Editing a minibinder against a DUF4256 domain-containing protein

Target, a DUF4256 domain-containing protein from Micromonosporaceae: MGASSWSRKVPYQADIAAALQQAREEAYQEGDCYRAEPNLRARQMSEQEYAAASVAEMREGFLAAFGEDAGDPDDGLAREEWHAAQIDVVDPDTLLASQPFSGTHSVIDMIGVADRPEGGRVAPLPDDELDRWFGTRRPDVAAVERALGEGLSGFERWHGAYVVGYDGDRPETIYFFGWSGD

Starting binder: LKKKLEEILDSLMDLAKEIENEEVRQYIRKLANSLRKPYFLTGEDIDKEEIEEYFDPLKRLLKLVKKHTDDKEKKKRISKIIDMMDDFEDEL

Computed backbone of the complex, before any changes:
Amino acid sequence: MGASSWSRKVPYQADIAAALQQAREEAYQEGDCYRAEPNLRARQMSEQEYAAASVAEMREGFLAAFGEDAGDPDDGLAREEWHAAQIDVVDPDTLLASQPFSGTHSVIDMIGVADRPEGGRVAPLPDDELDRWFGTRRPDVAAVERALGEGLSGFERWHGAYVVGYDGDRPETIYFFGWSGD
Amino acid sequence: LKKKLEEILDSLMDLAKEIENEEVRQYIRKLANSLRKPYFLTGEDIDKEEIEEYFDPLKRLLKLVKKHTDDKEKKKRISKIIDMMDDFEDEL
């Protein structure tokens, strides 16, 4: 199971949610994300055909693993996979929706901002972590970039964080970062 | 409630790392990732019927994994995950 860290920066703006959406859009445009190959098989089949074939394959795999009939696996995952395959990917939100089982391993996985750590959202790095990493609540951009290079990674699986990098007293850059747990 | 679900799904992801059969491993991983997105990423309320639709076949699979492993520590981890799932469903 591979876990990978990600980070993305944008110029500072007071509206952190807007900054996050800008970071997501830029990551999408630049390909700074995992993008799965199109599921052409699902596009060539009906939902019912795809679900039936997928369940049959899973059942064969379970039989091989256990040496006994495990019963019919649920077809809900296959149906979700089929629906995801039909999505026309044109922006960060449709890319994320098209990859429900893997996410994008990037800032695109973060759909909003929260005050405290919450799955699927970025939250500000807490004051005690700012003190621990930087010795200040207003680190300059060089310090933030150095910390990211030295292993600053935010919170647990499926969570993101942000830090503002400063030029003197002026906020200059927002850094979004986190890691994928799949 | 969402935090309890996240703990269950995280435990499933950790368990999947120790499963050698590709089909079983991927089923567990896909289910964990699938259940996470509607509730954490969109903020929707947890739907009891949807949870049961996914949890019932998963619990059957986990019981088979438990039955077919000789590792006592893995058996205990699987039992704990099933207990967490049962407790979660009782709170819905």

All structures and changes in binding here are computed predictions, unconfirmed by measurement.

Round 1. Would the binder's p.Leu41Gln variant be a stronger or a weaker candidate than the starting design?

Result: Neither; it is predicted to be about equivalent. Leu41, on the binder's second helix, rests against target Gly120, whereas glutamine only grazes target Leu96, Asp109 and Ile111. The leucine contact seems to contribute little. The starting design remains the incumbent, the best so far.

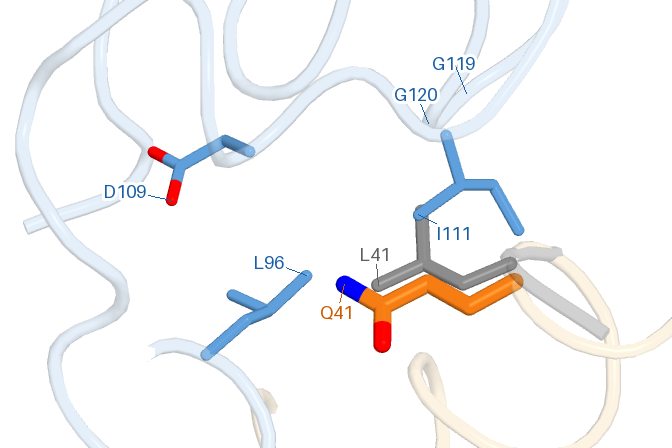
The p.Leu41Gln edit, with the old side chain gray, the new one orange, and target residues including Leu96, Asp109 and Gly120 blue. Dashes in these pictures mark polar contacts in a single prediction; the text goes by what most predictions agree on, which may be fewer bonds.

Round 2. Does p.Lys17Met favour binding or disfavour it?

Result: Neither, by prediction. Both side chains reach from the first helix to target Met1. Methionine removes a positive charge near target Arg157, but that repulsion apparently costs little. The incumbent stays.

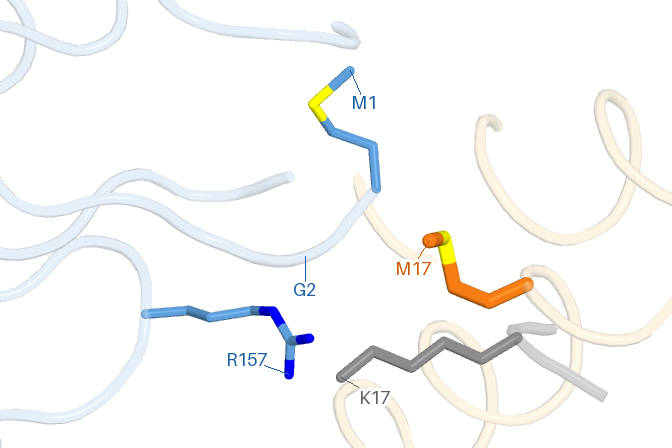
The p.Lys17Met edit beside target Met1 and Arg157.

Round 3. Does p.Tyr54Lys enhance binding to the target?

Result: Yes, it enhances predicted binding. Tyr54, on the third helix, lies against target Gly76, while lysine forms a salt bridge with target Glu80. Pairing opposite charges probably explains the gain, though other contacts also move: binder Lys67, for example, switches from target Glu68 to Asp69. This variant becomes the incumbent.

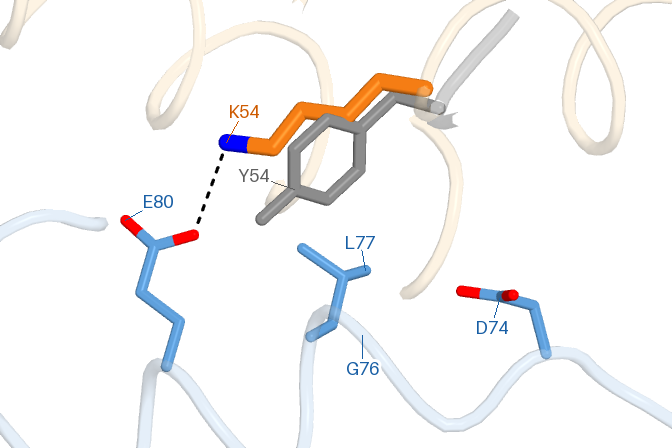
The p.Tyr54Lys edit beside target Gly76 and Glu80.

Round 4. Where does a variant with p.Asn33Leu, p.Phe40Ile and p.Leu41Val stand relative to the incumbent?

Result: About level in predicted binding. On the second helix, Leu33 gives up asparagine's hydrogen bond to the target's Phe101 backbone but still touches that residue and adds target Asp182. Ile40 retains little of phenylalanine's contact with target Gly119, and Val41 trades target Leu96 and Ile111 for Gly120, Trp158 and a backbone hydrogen bond with Arg121. Gains and losses may cancel. None of these edits is kept.

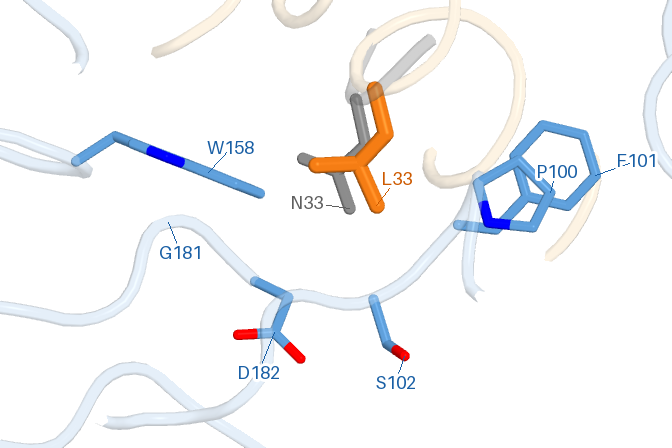
The p.Asn33Leu edit beside target Phe101 and Asp182.

Round 5. Do p.Glu6Asn, p.Leu61Pro and p.Lys67Ile together compromise binding?

Result: Yes, they compromise modelled binding. Binder Leu61 touches target Phe62 and Phe66; proline keeps only Phe62 and may distort the third helix. Ile67 loses the salt bridge to target Asp69. Either loss could outweigh the removal, by Asn6, of a negative charge near target Glu156. The incumbent stands.

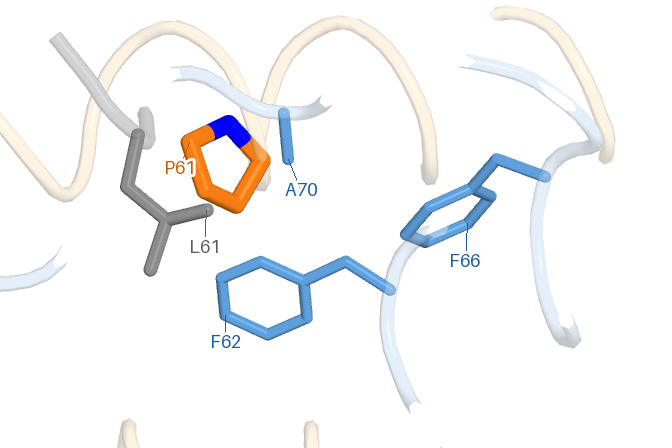
The p.Leu61Pro edit beside target Phe62 and Phe66.

Round 6. What do p.Arg36Phe, p.Phe40Val and p.Lys54Tyr do to affinity?

Result: They lower predicted affinity and are discarded. Binder position 36 meets target Trp158 either way, while Val40 leaves target Gly119 and only brushes Gly120 and Trp158. Tyr54 replaces the salt bridge to target Glu80 with a hydrogen bond. Given round 3, that reversal is a likely contributor.

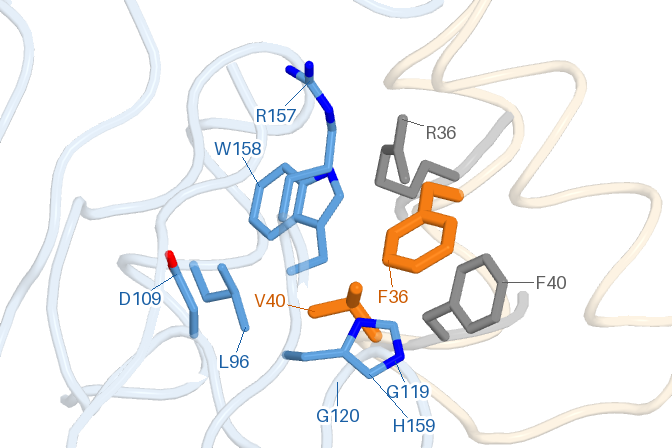
The p.Phe40Val and p.Arg36Phe edits beside target Gly119, Gly120 and Trp158.

Round 7. Would p.Phe40Asp make a stronger or a weaker candidate?

Result: Weaker, the prediction suggests. The binder's aromatic ring lies against target Gly119, which aspartate scarcely reaches, and the binder shifts on the target. A short, charged group seems a poor substitute for that nonpolar surface. Phe40 stays.

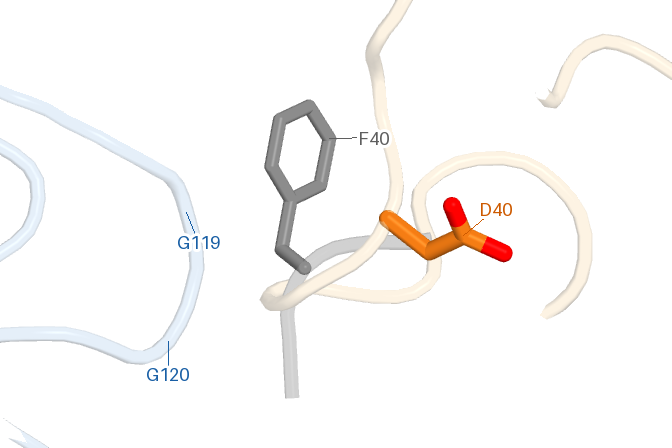
The p.Phe40Asp edit beside target Gly119 and Gly120.

Round 8. Do p.Glu6Asp, p.Glu23Ile and p.Val24Ile favour binding or disfavour it?

Result: They are predicted to favour it. Binder Glu6 sits near the like-charged target Glu156, whereas the shorter Asp6 pairs with target Arg157. Early in the second helix, Ile23 contacts target Met58 and Gly61 in place of glutamate's Gly61 and Phe62, and Ile24 keeps valine's contacts with target Phe62 and Phe66. Better charge pairing and added nonpolar surface could both help, but their shares cannot be separated. All three edits enter the incumbent.

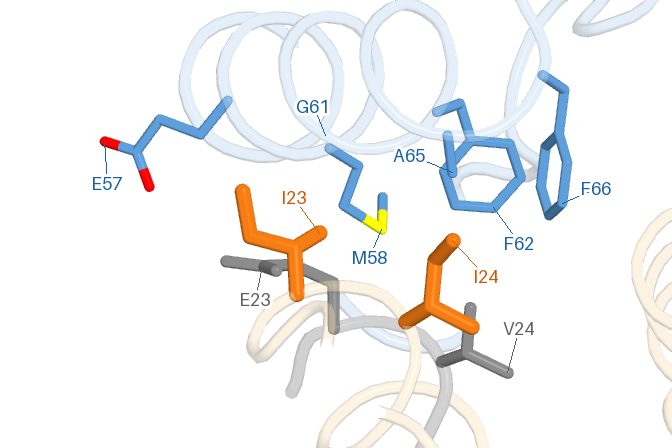
The p.Glu23Ile and p.Val24Ile edits beside target Met58, Gly61, Phe62 and Phe66.

Round 9. Do p.Lys30Arg and p.Leu41Val enhance binding?

Result: Yes, computed binding improves, and both edits are carried forward. Arg30 keeps lysine's salt bridge to target Glu81 and contact with Phe101, but lets go of Leu77. Val41 stays against target Trp158 and exchanges Gly103 for Asp109. Binder Lys37 and Thr42 gain contacts with target Ser102 and Leu96, respectively, so the smaller valine may help the second helix settle. Valine also appears in the level result of round 4, however, and cannot take sole credit.

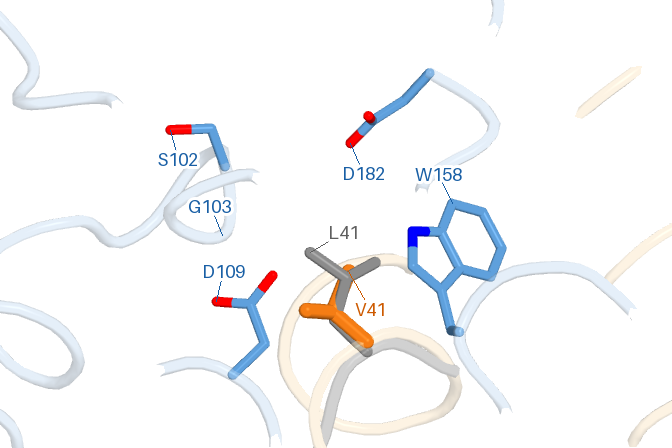
The p.Leu41Val edit beside target Gly103, Asp109 and Trp158.

Round 10. Where do p.Asp10Leu, p.Lys37Arg and p.Val65Ile place the design relative to the incumbent?

Result: Far behind in predicted binding. Leu10 cannot keep aspartate's salt bridge to target Arg157, and binder Asp6 loses its bridge too. Lys37 hydrogen-bonds to the target backbone at Leu96 and Gln99, whereas arginine only rests on target Pro100. Ile65 meets target Phe66 as valine does, so the lost polar contacts are the likelier cause. Nothing is kept.

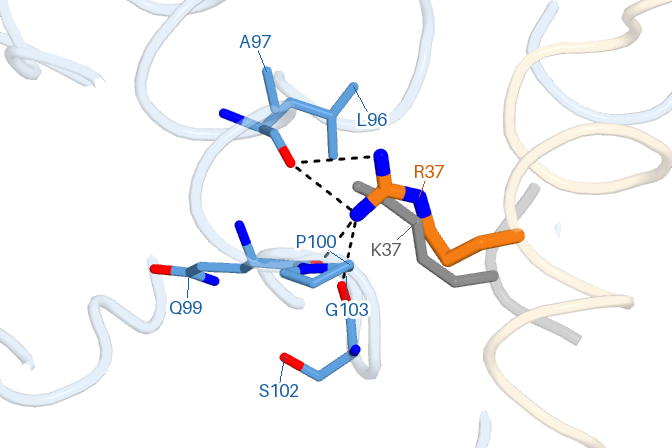
The p.Lys37Arg edit beside target Leu96, Gln99 and Pro100.

Round 11. Does p.Val41Phe compromise binding?

Result: Yes, predicted binding suffers severely. Phenylalanine leaves target Asp109 and Trp158 for Gly119. The binder shifts, separating its Asp6 from target Arg157 and its Lys37 from target Leu96. The ring is probably too bulky for the space valine fills. Val41 stays.

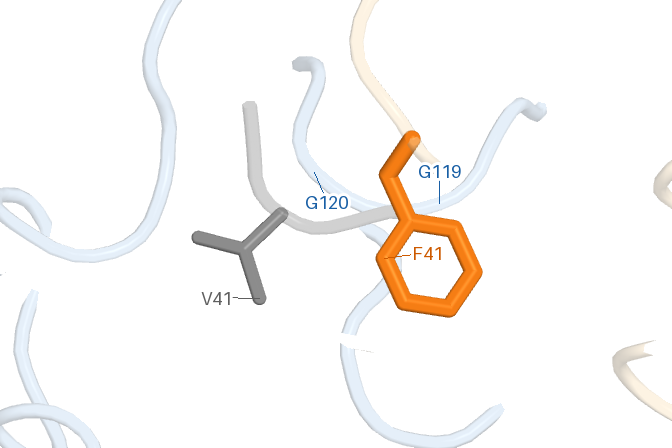
The p.Val41Phe edit beside target Gly119 and Gly120, with the old binder laid onto the new pose.

Round 12. What do p.Asn33Val, p.Val41Met and p.Pro57His do to affinity?

Result: They sharply lower modelled affinity and are dropped. Val33 adds target Trp158 to its Phe101 contact, Met41 swaps target Asp109 for Leu96, and His57, on the third helix, reaches beyond target Asp74 to Pro73 and the Asp72 backbone. These new contacts do not explain the fall. The binder's shift may, since its Asp6 leaves target Arg157 and ends up near the negative Glu156.

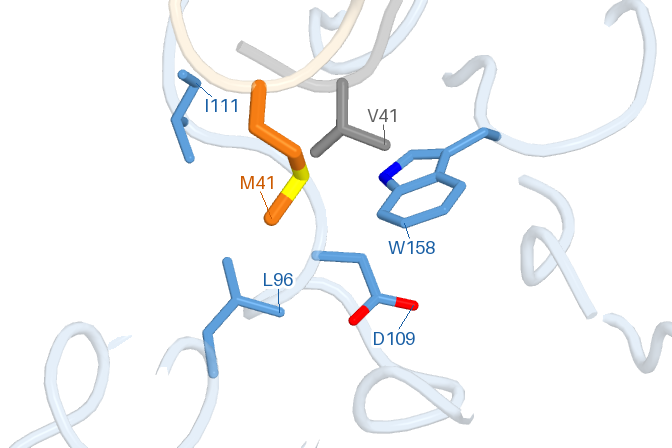
The p.Val41Met edit beside target Leu96, Asp109 and Trp158, with the old binder laid onto the new pose.

Round 13. Would p.Ile23Glu, p.Val41Leu and p.Lys54Tyr make a stronger or a weaker candidate?

Result: Much weaker, by prediction. Glu23 loses target Met58, Leu41 moves from target Asp109 and Trp158 to Leu96 and Ile111, and Tyr54 forfeits the salt bridge to target Glu80. Binder Asp6 and Asp10 also lose target Arg157. Each edit restores a starting residue, and the losses plausibly add up. The incumbent holds.

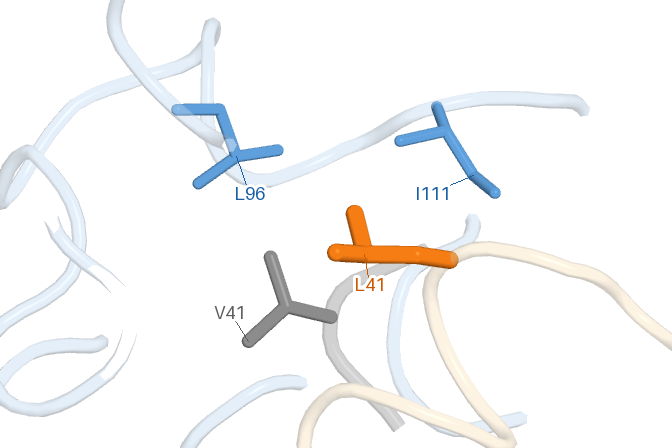
The p.Val41Leu edit beside target Leu96 and Ile111, with the old binder laid onto the new pose.

Round 14. Do p.Ile24Val, p.Arg30Gln and p.Thr42Leu favour binding or disfavour it?

Result: Neither; computed binding is about the same. Val24 still meets target Phe62 and Phe66, and Leu42 still meets target Leu96. Gln30 keeps target Phe101 but loses the salt bridge to Glu81, which suggests that this bridge is dispensable, unless the other edits compensate. The incumbent is unchanged.

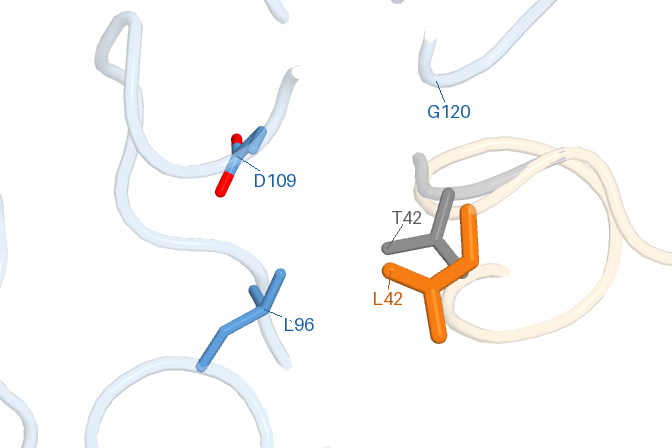
The p.Thr42Leu edit beside target Leu96, Asp109 and Gly120.

Round 15. Does p.Ser34Tyr enhance binding?

Result: No, it greatly reduces predicted binding. Ser34, midway along the second helix, touches target Phe101. Tyrosine adds target Pro100 and a hydrogen bond to Glu80, but binder Lys37, Val41 and Thr42 lose target Ser102, Asp109 and Leu96, respectively. The large ring may wedge the end of the helix away from the target. Ser34 stays.

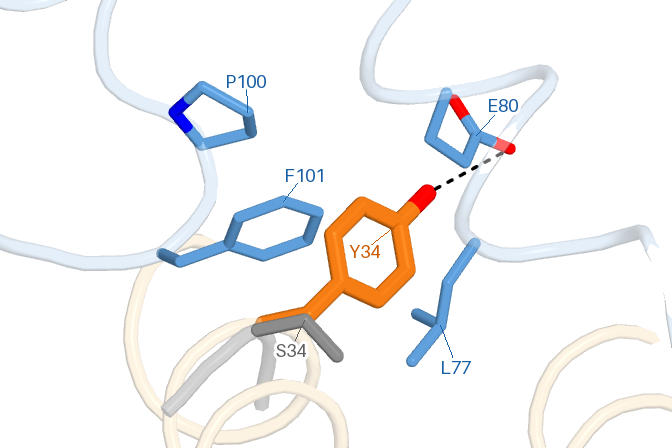
The p.Ser34Tyr edit beside target Glu80, Pro100 and Phe101.

Round 16. Where does a variant with p.Leu31Asp and p.Pro57Leu stand relative to the incumbent?

Result: Far behind in modelled binding, so neither edit is kept. Binder position 31 still touches target Leu77, but now sets a charge against that nonpolar side chain, which is probably costly. Leu57 moves from target Asp74 to Met58, and nearby binder Leu61 loses target Phe66. Either edit could be responsible.

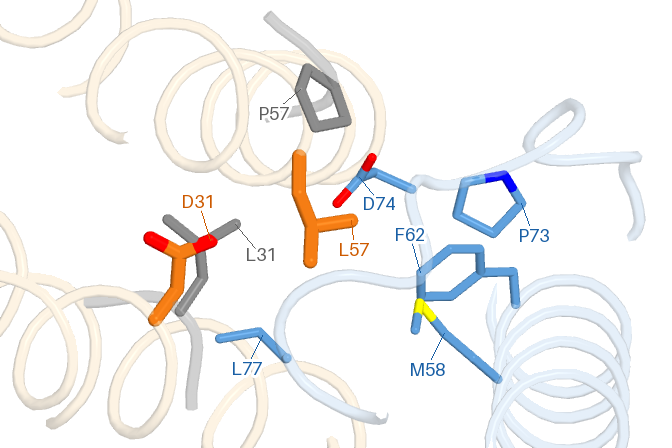
The p.Pro57Leu and p.Leu31Asp edits beside target Met58, Asp74 and Leu77.

Round 17. Do p.Leu31Ile and p.Ser34Ile compromise binding?

Result: Yes, the predicted loss is large. Ile31 preserves the contact with target Leu77, while Ile34 spreads from target Phe101 onto Glu80 and Pro100. Binder Lys37 loses its hydrogen bond to target Leu96, and binder Asp6 its bridge to target Arg157. As in round 15, bulk at position 34 is suspect, although Ile31 may contribute. The incumbent stays.

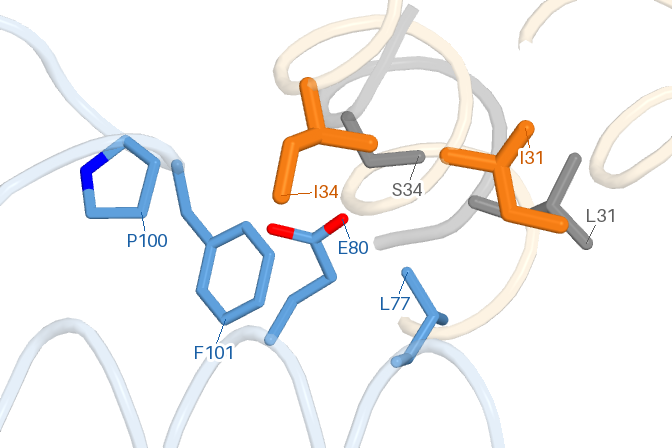
The p.Ser34Ile and p.Leu31Ile edits beside target Leu77, Glu80, Pro100 and Phe101.

Round 18. What does p.Val41Glu do to affinity?

Result: It greatly lowers predicted affinity and is discarded. Valine fits against target Asp109 and Trp158. Glutamate gives up that fit and brings a negative charge close to Asp109, a repulsion that likely outweighs its new backbone hydrogen bond with target Gly120.

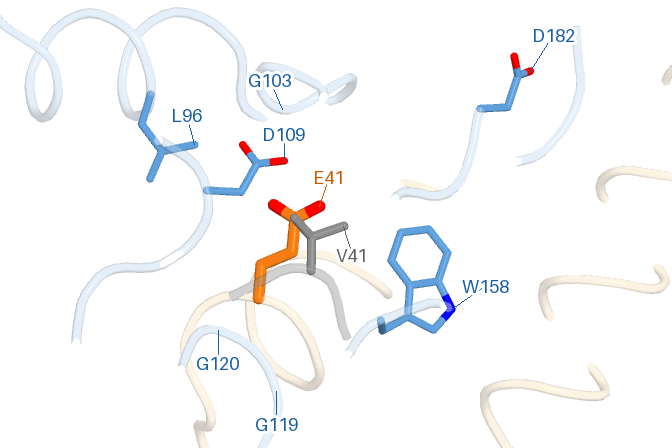
The p.Val41Glu edit beside target Asp109, Gly120 and Trp158.

The best design overall is the incumbent from round 9, predicted to bind far better than the start. It carries p.Glu6Asp, p.Glu23Ile, p.Val24Ile, p.Lys30Arg, p.Leu41Val and p.Tyr54Lys.

Final binder: LKKKLDEILDSLMDLAKEIENEIIRQYIRRLANSLRKPYFVTGEDIDKEEIEEKFDPLKRLLKLVKKHTDDKEKKKRISKIIDMMDDFEDEL

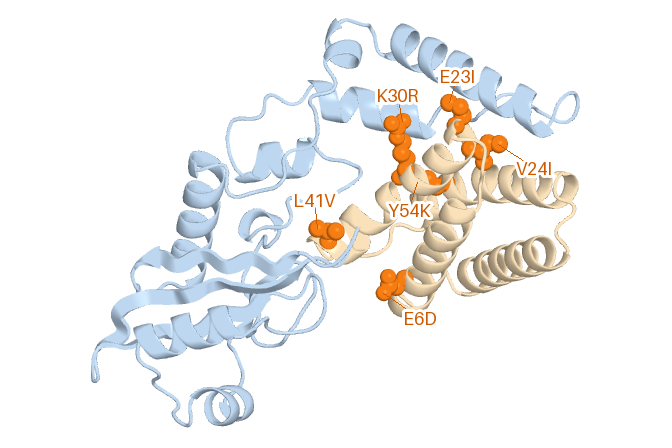
The final complex, with the target pale blue, the binder pale orange, and side chains that differ from the start as orange spheres.

For this target, the predictions favour matched charges: Asp6 and Asp10 on the binder's first helix facing target Arg157, and Lys54 on its third helix facing target Glu80. Lys54 is the only improvement shown by a single edit. The charge at binder position 30 seems less important.

They also favour nonpolar cover for the target's hydrophobic helical surface. Binder Ile23 meets target Met58, and binder Leu31 meets target Leu77. The target's Phe62 and Phe66 are covered by binder Leu61 and by either isoleucine or valine at position 24.

Along the later part of the binder's second helix, fit appears to matter more than added contact. The predictions favour a small serine at 34, a lysine at 37 that reaches the target backbone, a nonpolar residue such as phenylalanine at 40, and a compact valine at 41 against target Asp109 and Trp158. They disfavour bulk at 34 or 41 and negative charge at 40 or 41. Aspartate at 31, proline at 61 and replacing Asp10 or Lys37 also look unfavourable, though that evidence comes only from combined edits.